Biochemist: The target is the CRISPR type III-B/RAMP module-associated protein Cmr5 from Moraxellaceae.

Target sequence: MTQISVQKNTIQSRDQLRAKHALKAIEDLKSQNADSAKVKSAVSGLPAMIHMNGLGHAFAFFMSDVKNFPERQKIVNIVFDWLSHEAKVLDKAGLTALSAITQTDLQTYQIAQQEAQAYLLWLKKFARALLTDDKGE

Starting minibinder: SEKARRKAIMLRWLRFARRLLDLAKRLLKRAIRANNTPLLRRLYRRRQKARRFQERVFKRVKNDDISDEDKVMEEAGDIYTEIMEIEDELN

Predicted starting complex, target first:
């Protein structure tokens, strides 16, 4: 028997915190007039890239053409902020996302990869719910 | 050049489509072992969808139609999600 009811009244689950962070991130992108179609494409594709190629290769791919796809860099930075600052599964100590990933051990890397997938589920949902394909309105 | 760079990215998506087919093939083996005919039918349809996706990307690269990279990425992600839903049901 656990005392779950008392803890629930004062504590949010990790999944609630993922959703809270992801919602704020999408709202910020909307207020910055980010390209909604490019954001939606990035958040839809990134989970598959992580699964097939791993977290490091997926981030490197998204960062490979910032000039033409600045939204991909923004998404990488949003996920990295969750992983390093909020979830604290990566040691960021002044590092970029790519530097942090290349310096972490295998166990921490695998935990970060799983956490990124869980977080991206929320980011994708909120991007689809809150971003339009037409900024004319 | 910008055209050469975009073509290289499309070729990467073609390789990714191959990996989606390989994933579907592995899940087919598991569904056969589990004797699960409904999942076998869904996996055959998803493998066919992945194969048609690969063919569309190949035709775009062959014809120098390298536009719509974001739509290609989004389609790849959607096929991936559909296949992973079937994997969850096998567990």
């Amino acid at each position: 028997m656990t005392q779950i009811s008392v803890q629930k009244n004062t504590i949010q689950s990790r999944d609630q915190l993922r959703a809270k962070h992801a919602l704020k991130a999408i709202e910020d992108l909307k207020s910055q007039n980010a390209d909604s179609a490019k954001v939606k494409s990035a958040v839809s594709g990134l989970p598959a890239m992580i699964h097939m190629n791993g977290l490091g290769h997926a981030f490197a791919f998204f960062m490979s053409d910032v000039k033409n796809f600045p939204e991909r860099q923004k998404i990488v930075n949003i996920v990295f902020d969750w992983l390093s600052h909020e979830a604290k599964v990566l040691d960021k100590a002044g590092l970029t996302a790519l530097s942090a990933i290349t310096q972490t051990d295998l166990q921490t890397y695998q935990i970060a990869q799983q956490e990124a997938q869980a977080y991206l589920l929320w980011l994708k949902k909120f991007a689809r719910a809150l971003l339009t394909d037409d900024k004319g309105e | 050049s910008e055209k050469a760079r975009r073509k290289a990215i499309m070729l990467r998506w073609l390789r990714f489509a191959r990996r989606l087919l390989d994933l579907a093939k592995r899940l087919l083996k598991r569904a056969i072992r589990a004797n699960n005919t409904p999942l076998l039918r869904r996996l055959y349809r998803r493998r066919q969808k992945a194969r048609r996706f690969q063919e569309r990307v190949f035709k775009r690269v062959k014809n120098d139609d390298i536009s719509d990279e974001d739509k290609v990425m989004e389609e790849a992600g959607d096929i991936y999600t559909e296949i992973m839903e079937i994997e969850d049901e096998l567990n």

Structural biologist: All structures and affinity changes here are computed, and only experiments could confirm them.

Biochemist: What does F16M do to the starting binder?

Structural biologist: It is expected to reduce affinity, so the starting design remains our template. F16, in helix 1, rests against the target's A48 and M52. With methionine, the complex cannot be modelled reliably. A flexible chain may fill this hydrophobic patch less well than a rigid ring.

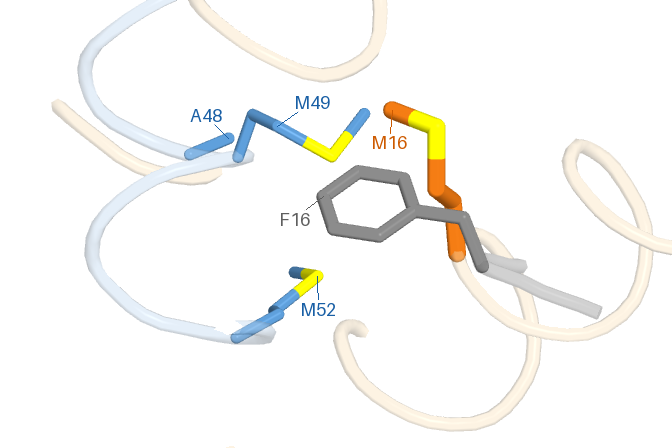
F16M near the target's A48, M49 and M52, with the old side chain gray, the new one orange and target residues blue. These views use one predicted model apiece and draw its polar contacts as dashes; the description keeps to bonds found in a majority of the models.

Biochemist: And R19H, a turn along that helix?

Structural biologist: This replacement is expected to enhance affinity, and it enters the template. Arginine leans on the target's M52, whereas histidine lies against the target's H51 and hydrogen-bonds to it. A polar ring seems to suit that neighbor.

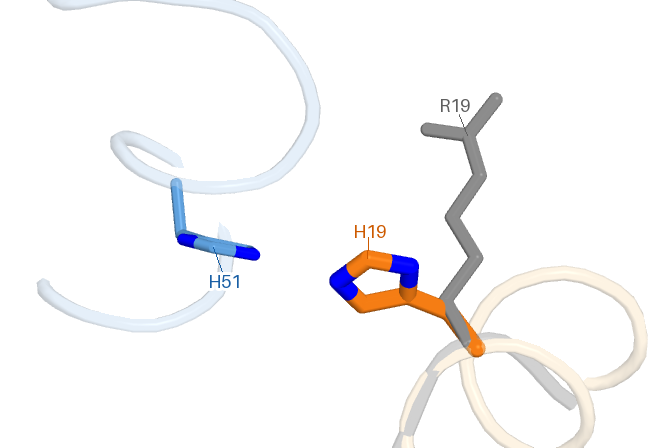
R19H beside the target's H51, with the old binder overlaid on the new pose.

Biochemist: What about R12I, W13L and E74Q together?

Structural biologist: Expect greatly reduced affinity. In the template, R12 grazes the target's M49 and F61, W13 covers its A48 and M49, and E74 in helix 3 hydrogen-bonds to its S41. The variant has no dependable placement, and no single replacement can be blamed.

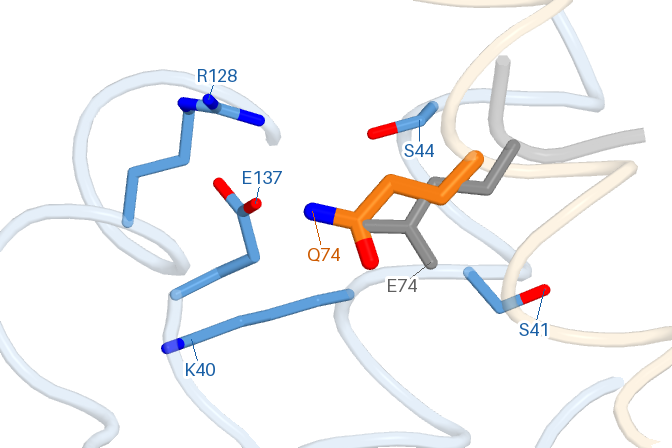
E74Q near the target's K40, S41, S44 and R128.

Biochemist: How do M73F, E74Q and D78N fare?

Structural biologist: They too are expected to reduce affinity sharply, leaving the binding mode uncertain. M73 normally nestles against the target's S41, G45 and F62, while D78 forms a salt bridge with its K124. A bulkier residue 73 could hurt, as could neutralizing the acids.

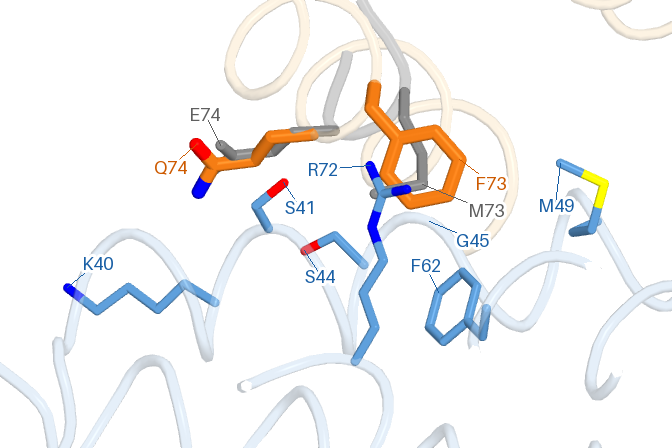
M73F and E74Q near the target's S41, S44, G45 and F62.

Biochemist: What happens with Q54W, in helix 2?

Structural biologist: Affinity is expected to be reduced. Neither side chain makes lasting contact with the target. The binder's D70 loses its salt bridge to the target's K38 and its packing against S41, but the contacts don't explain why.

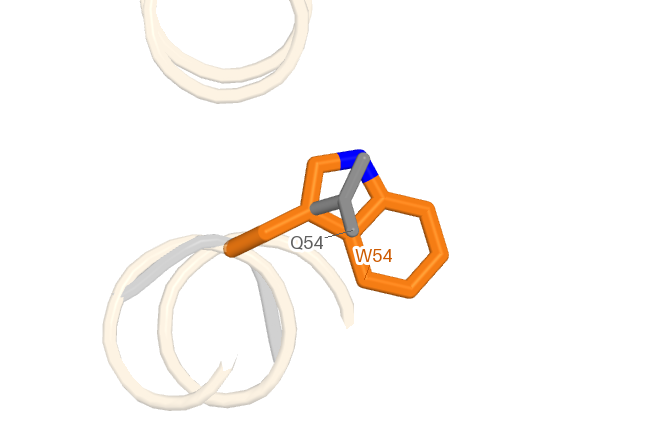
Q54W, with the old binder overlaid on the new pose and no target residue close enough to draw.

Biochemist: Suppose we combine R12L, H19Y and Y80F.

Structural biologist: That is expected to enhance affinity, and all three are carried forward. L12 settles against the target's M49 and F61, which arginine only brushes. Y19 keeps a hydrogen bond to the target's H51, adds bonding to its backbone and reaches M52. F80, in helix 3, gives up tyrosine's hydrogen bond to H51 but still covers the target's P47, A48 and H51. Better hydrophobic fit and tyrosine's reach may both help, though the credit cannot be divided.

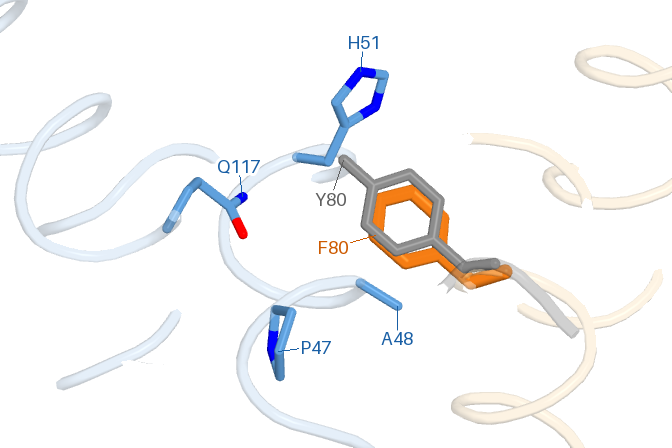
Y80F beside the target's P47, A48 and H51.

Biochemist: What does R15A do?

Structural biologist: A large reduction in affinity is expected. R15 lies along the target's M52 and hydrogen-bonds to its N53, and alanine reaches neither. Y19 also loses its bond to the backbone of the target's H51, suggesting that arginine helps seat helix 1.

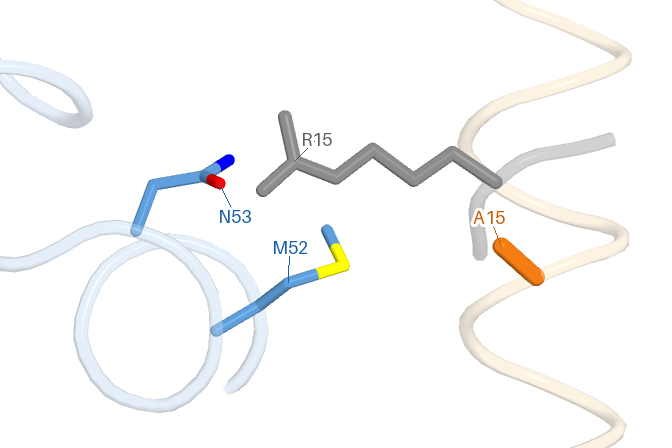
R15A near the target's M52 and N53.

Biochemist: And D70E, in helix 3?

Structural biologist: It is expected to reduce affinity. Glutamate retains the salt bridge to the target's K38 and adds one to R72, but no longer sits snugly against S41. The binder's E69 also leaves the target's F69. Fit may matter more here than extra charge pairing.

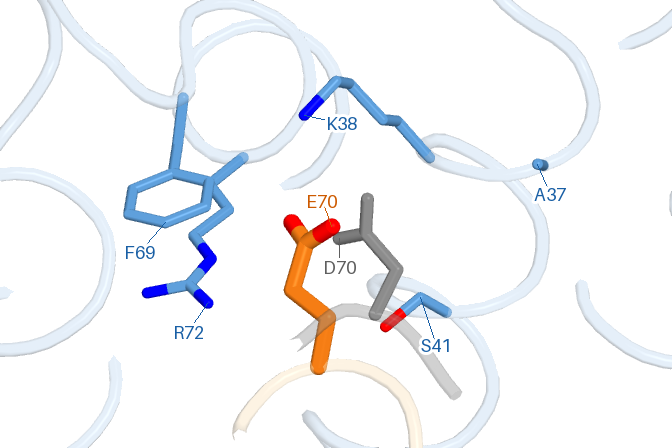
D70E among the target's K38, S41, F69 and R72.

Biochemist: How about R15E, E69M and F80M?

Structural biologist: Together they are expected to reduce affinity severely, and no convincing complex emerges. They reverse the charge beside the target's N53, remove the acid beside its F69 and take the ring away from its P47, A48 and H51. Any of these could contribute.

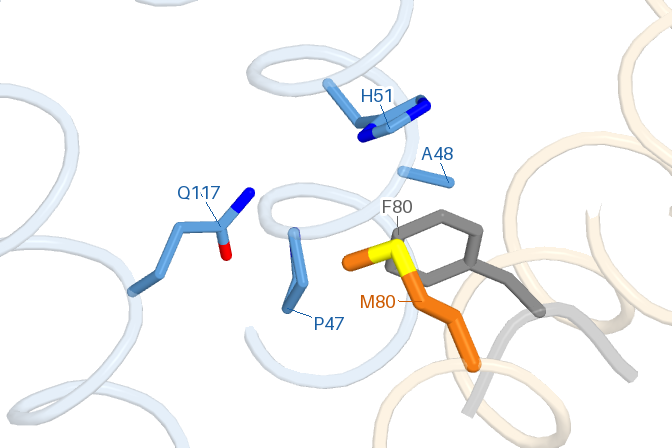
F80M near the target's P47, A48 and H51.

Biochemist: What comes of R5K, Y19R and M73F?

Structural biologist: Much reduced affinity is the expectation. K5 loses arginine's faint contact with the target's loop around D65. R19 bonds to the backbone of the target's M52 but abandons H51. F73 trades the target's S41 for M49 and F62 while staying on G45. Those new hydrophobic contacts apparently don't compensate.

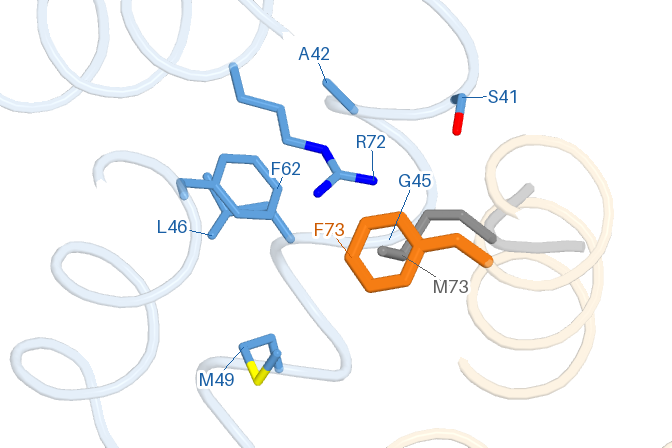
M73F near the target's S41, G45, M49 and F62.

Biochemist: What about A76W, in helix 3?

Structural biologist: Tryptophan is expected to enhance affinity, and it joins the template. Alanine has no persistent contact, whereas the indole spreads over the target's A48, M49 and M52, probably filling unused hydrophobic space. The binder's L12 and F16 cede some of that surface, while D78 gains a hydrogen bond to the target's S44.

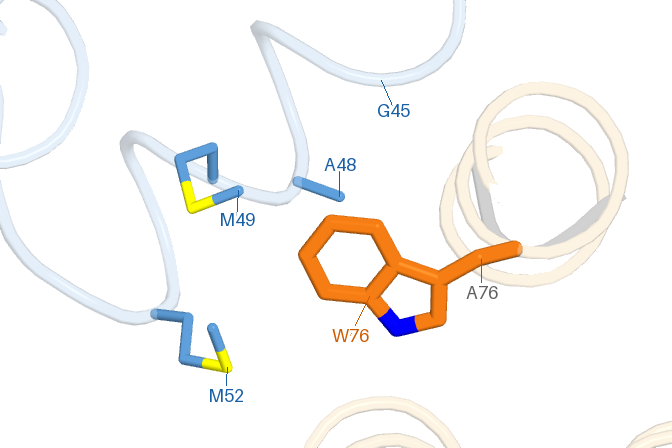
A76W beside the target's G45, A48, M49 and M52.

Biochemist: And M73K?

Structural biologist: Here affinity is expected to be reduced substantially. Methionine lies over the target's G45, where the absence of a side chain lets the helices approach closely. The lysine variant cannot be placed with confidence, perhaps because burying a charge there is costly.

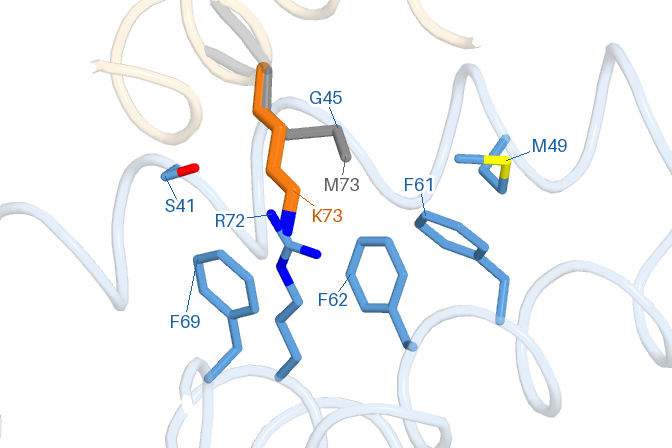
M73K overlaid on the template's pose, near the target's G45, M49, F62 and R72.

Biochemist: How does a variant with R15N, F16W and Y19R compare?

Structural biologist: It is expected to reduce affinity. N15 loses what is now only a light touch on the target's N53. W16 keeps the target's M49 but not M52, and R19 again leaves H51 for M52. The binder's R5 also loses its salt bridge to the target's D65, so several causes are possible.

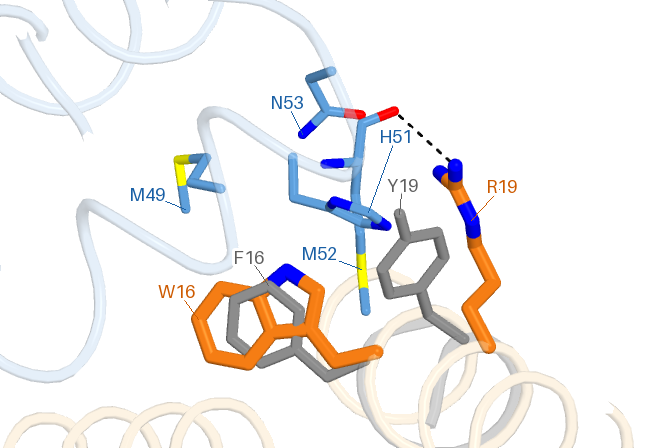
Y19R and F16W near the target's M49, H51, M52 and N53.

Biochemist: What of Y19F, D70S and W76L?

Structural biologist: The set is expected to reduce affinity markedly. F19 still meets the target's H51 and M52, but has no hydroxyl for hydrogen bonding. S70 keeps a backbone hydrogen bond with the target's S41 while losing the salt bridges to K38 and R72. L76 only skims the target's A48. Each removes something plausibly useful.

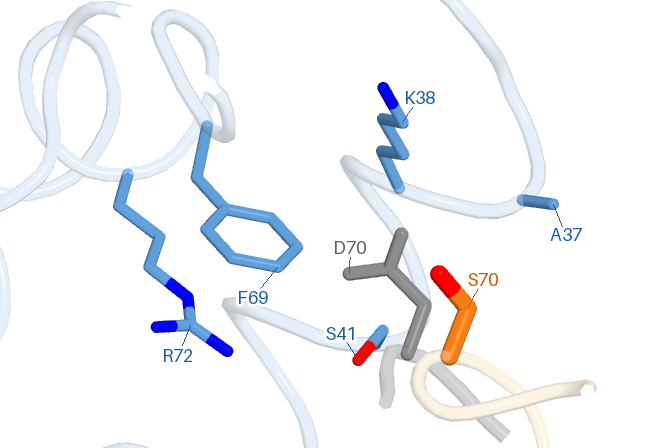
D70S near the target's K38, S41, F69 and R72.

Biochemist: And L12E, L23F and M73E?

Structural biologist: Again, affinity is expected to be strongly reduced. E12 lets go of the target's F61, although F23 makes fuller contact with its H51. E73 hydrogen-bonds to the target's S41 and pairs with R72, while the binder's D70 loses some of its bonding to S41. Charges in place of hydrophobic side chains may cost more than these gains repay.

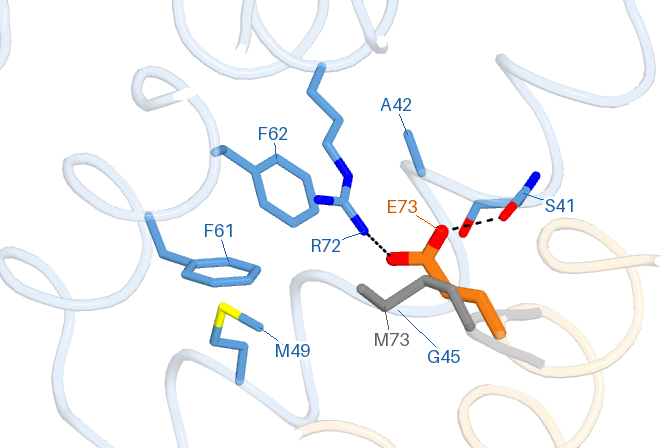
M73E near the target's S41, G45, F62 and R72.

Biochemist: What do L12V, F16I and Y19F do?

Structural biologist: They are expected to reduce affinity considerably. V12 still touches the target's F61, but I16 loses M49, and F19 makes no hydrogen bonds to H51. The variant stays hydrophobic, so shape or the missing hydroxyl may be responsible.

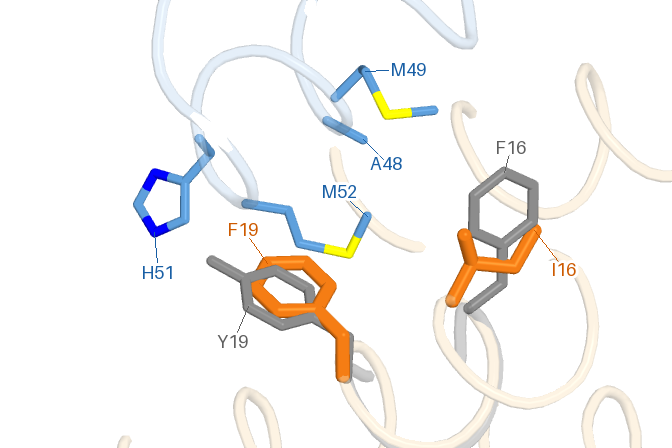
Y19F and F16I beside the target's A48, M49, H51 and M52.

Biochemist: What about Y19R alone?

Structural biologist: By itself, it is expected to reduce affinity greatly. Arginine engages the target's M52 and its backbone but gives up H51. Together with R19H, this suggests that engaging H51 matters. The contacts don't explain why the predicted loss is milder when R15N and F16W accompany it.

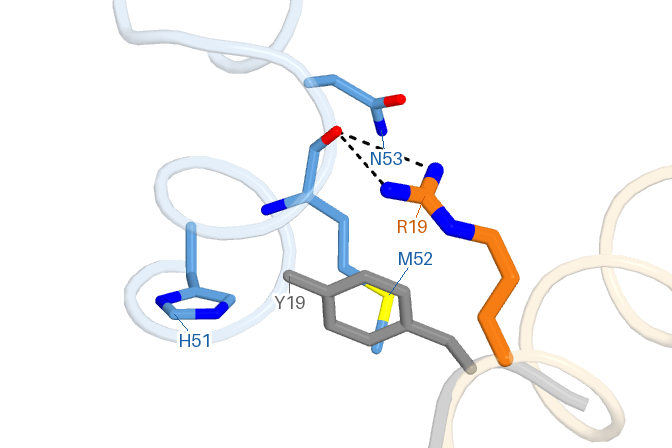
Y19R near the target's H51, M52 and N53.

Biochemist: How do L12F, L23A and M73T fare?

Structural biologist: We expect steeply reduced affinity, with no trustworthy arrangement of the pair. They enlarge the side chain at the target's F61, trim one near its H51 and put a short, polar, branched residue over its G45. Their effects cannot be separated.

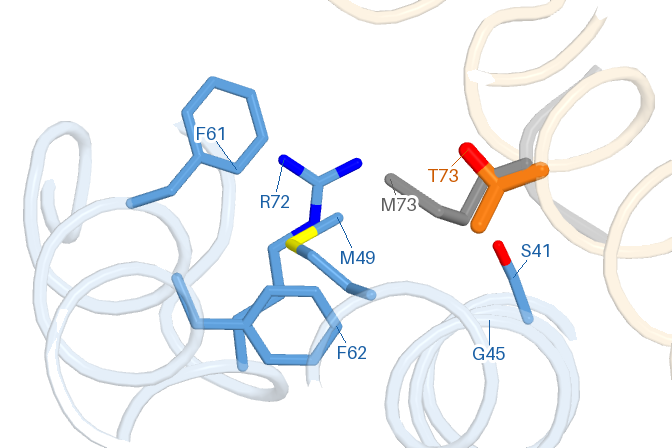
M73T near the target's S41, G45, M49 and F62.

Biochemist: And Y19H, D70T and D78Q?

Structural biologist: A major reduction in affinity is expected, and the pose is unresolved. Histidine shortens the reach toward the target's H51. The other replacements remove the acids that pair with its K38 and R72, and with its K124 and R128, which may loosen helix 3.

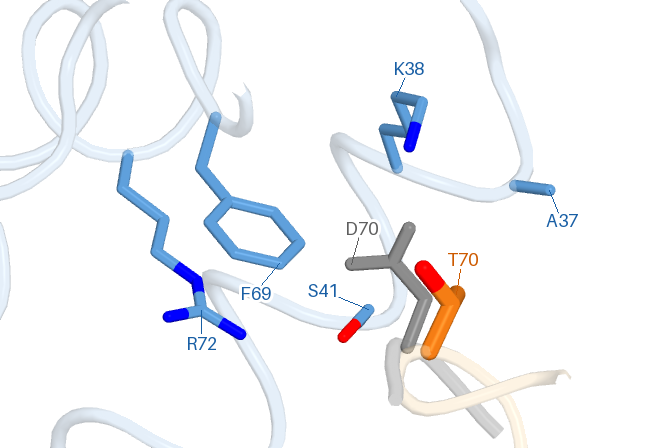
D70T overlaid on the template's pose, near the target's K38, S41, F69 and R72.

Biochemist: Which design comes out best overall?

Structural biologist: The template carrying R12L, R19Y, A76W and Y80F relative to the start. It is expected to enhance affinity greatly, and its interface is modelled with confidence.

Final sequence: SEKARRKAIMLLWLRFARYLLDLAKRLLKRAIRANNTPLLRRLYRRRQKARRFQERVFKRVKNDDISDEDKVMEEWGDIFTEIMEIEDELN

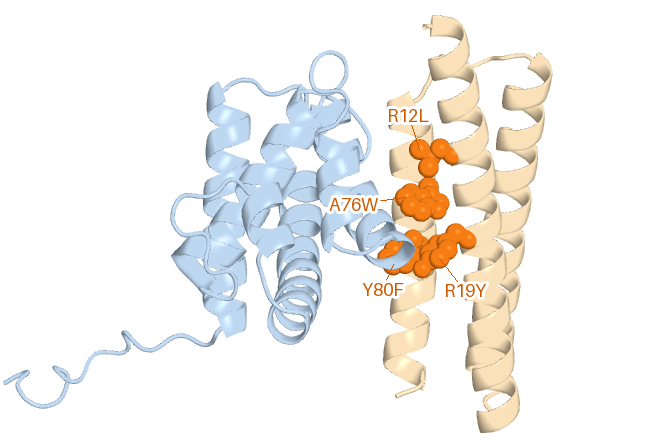
The final complex, with the target pale blue, the binder pale orange and side chains that differ from the start as orange spheres.

Biochemist: So what does this target want from a binder?

Structural biologist: The predictions favor a hydrophobic center presented by helices 1 and 3. The binder's F16 and W76 cover the target's A48, M49 and M52 patch, with L12 against its F61, F80 over its P47, A48 and H51, and an uncharged, flexible M73 over its G45. Single replacements support the choices at 16, 73 and 76, whereas L12 and F80 appear only as part of a combined gain.

At the rim, they favor a hydrogen-bonding ring at binder position 19, with tyrosine reaching the target's H51 and its backbone, and arginine at 15 beside the target's N53. The binder's short D70 pairs with the target's K38 and R72 while fitting against S41. Its D78 meets the target's S44, K124 and R128, though that acid is never changed alone.

The predictions argue against charge at binder position 73, arginine at 19, cutting R15 back to alanine, replacing the ring at 16 with methionine and lengthening D70. Added bulk is favored at 76, where it reaches hydrophobic target surface, but not at 54, where it finds none.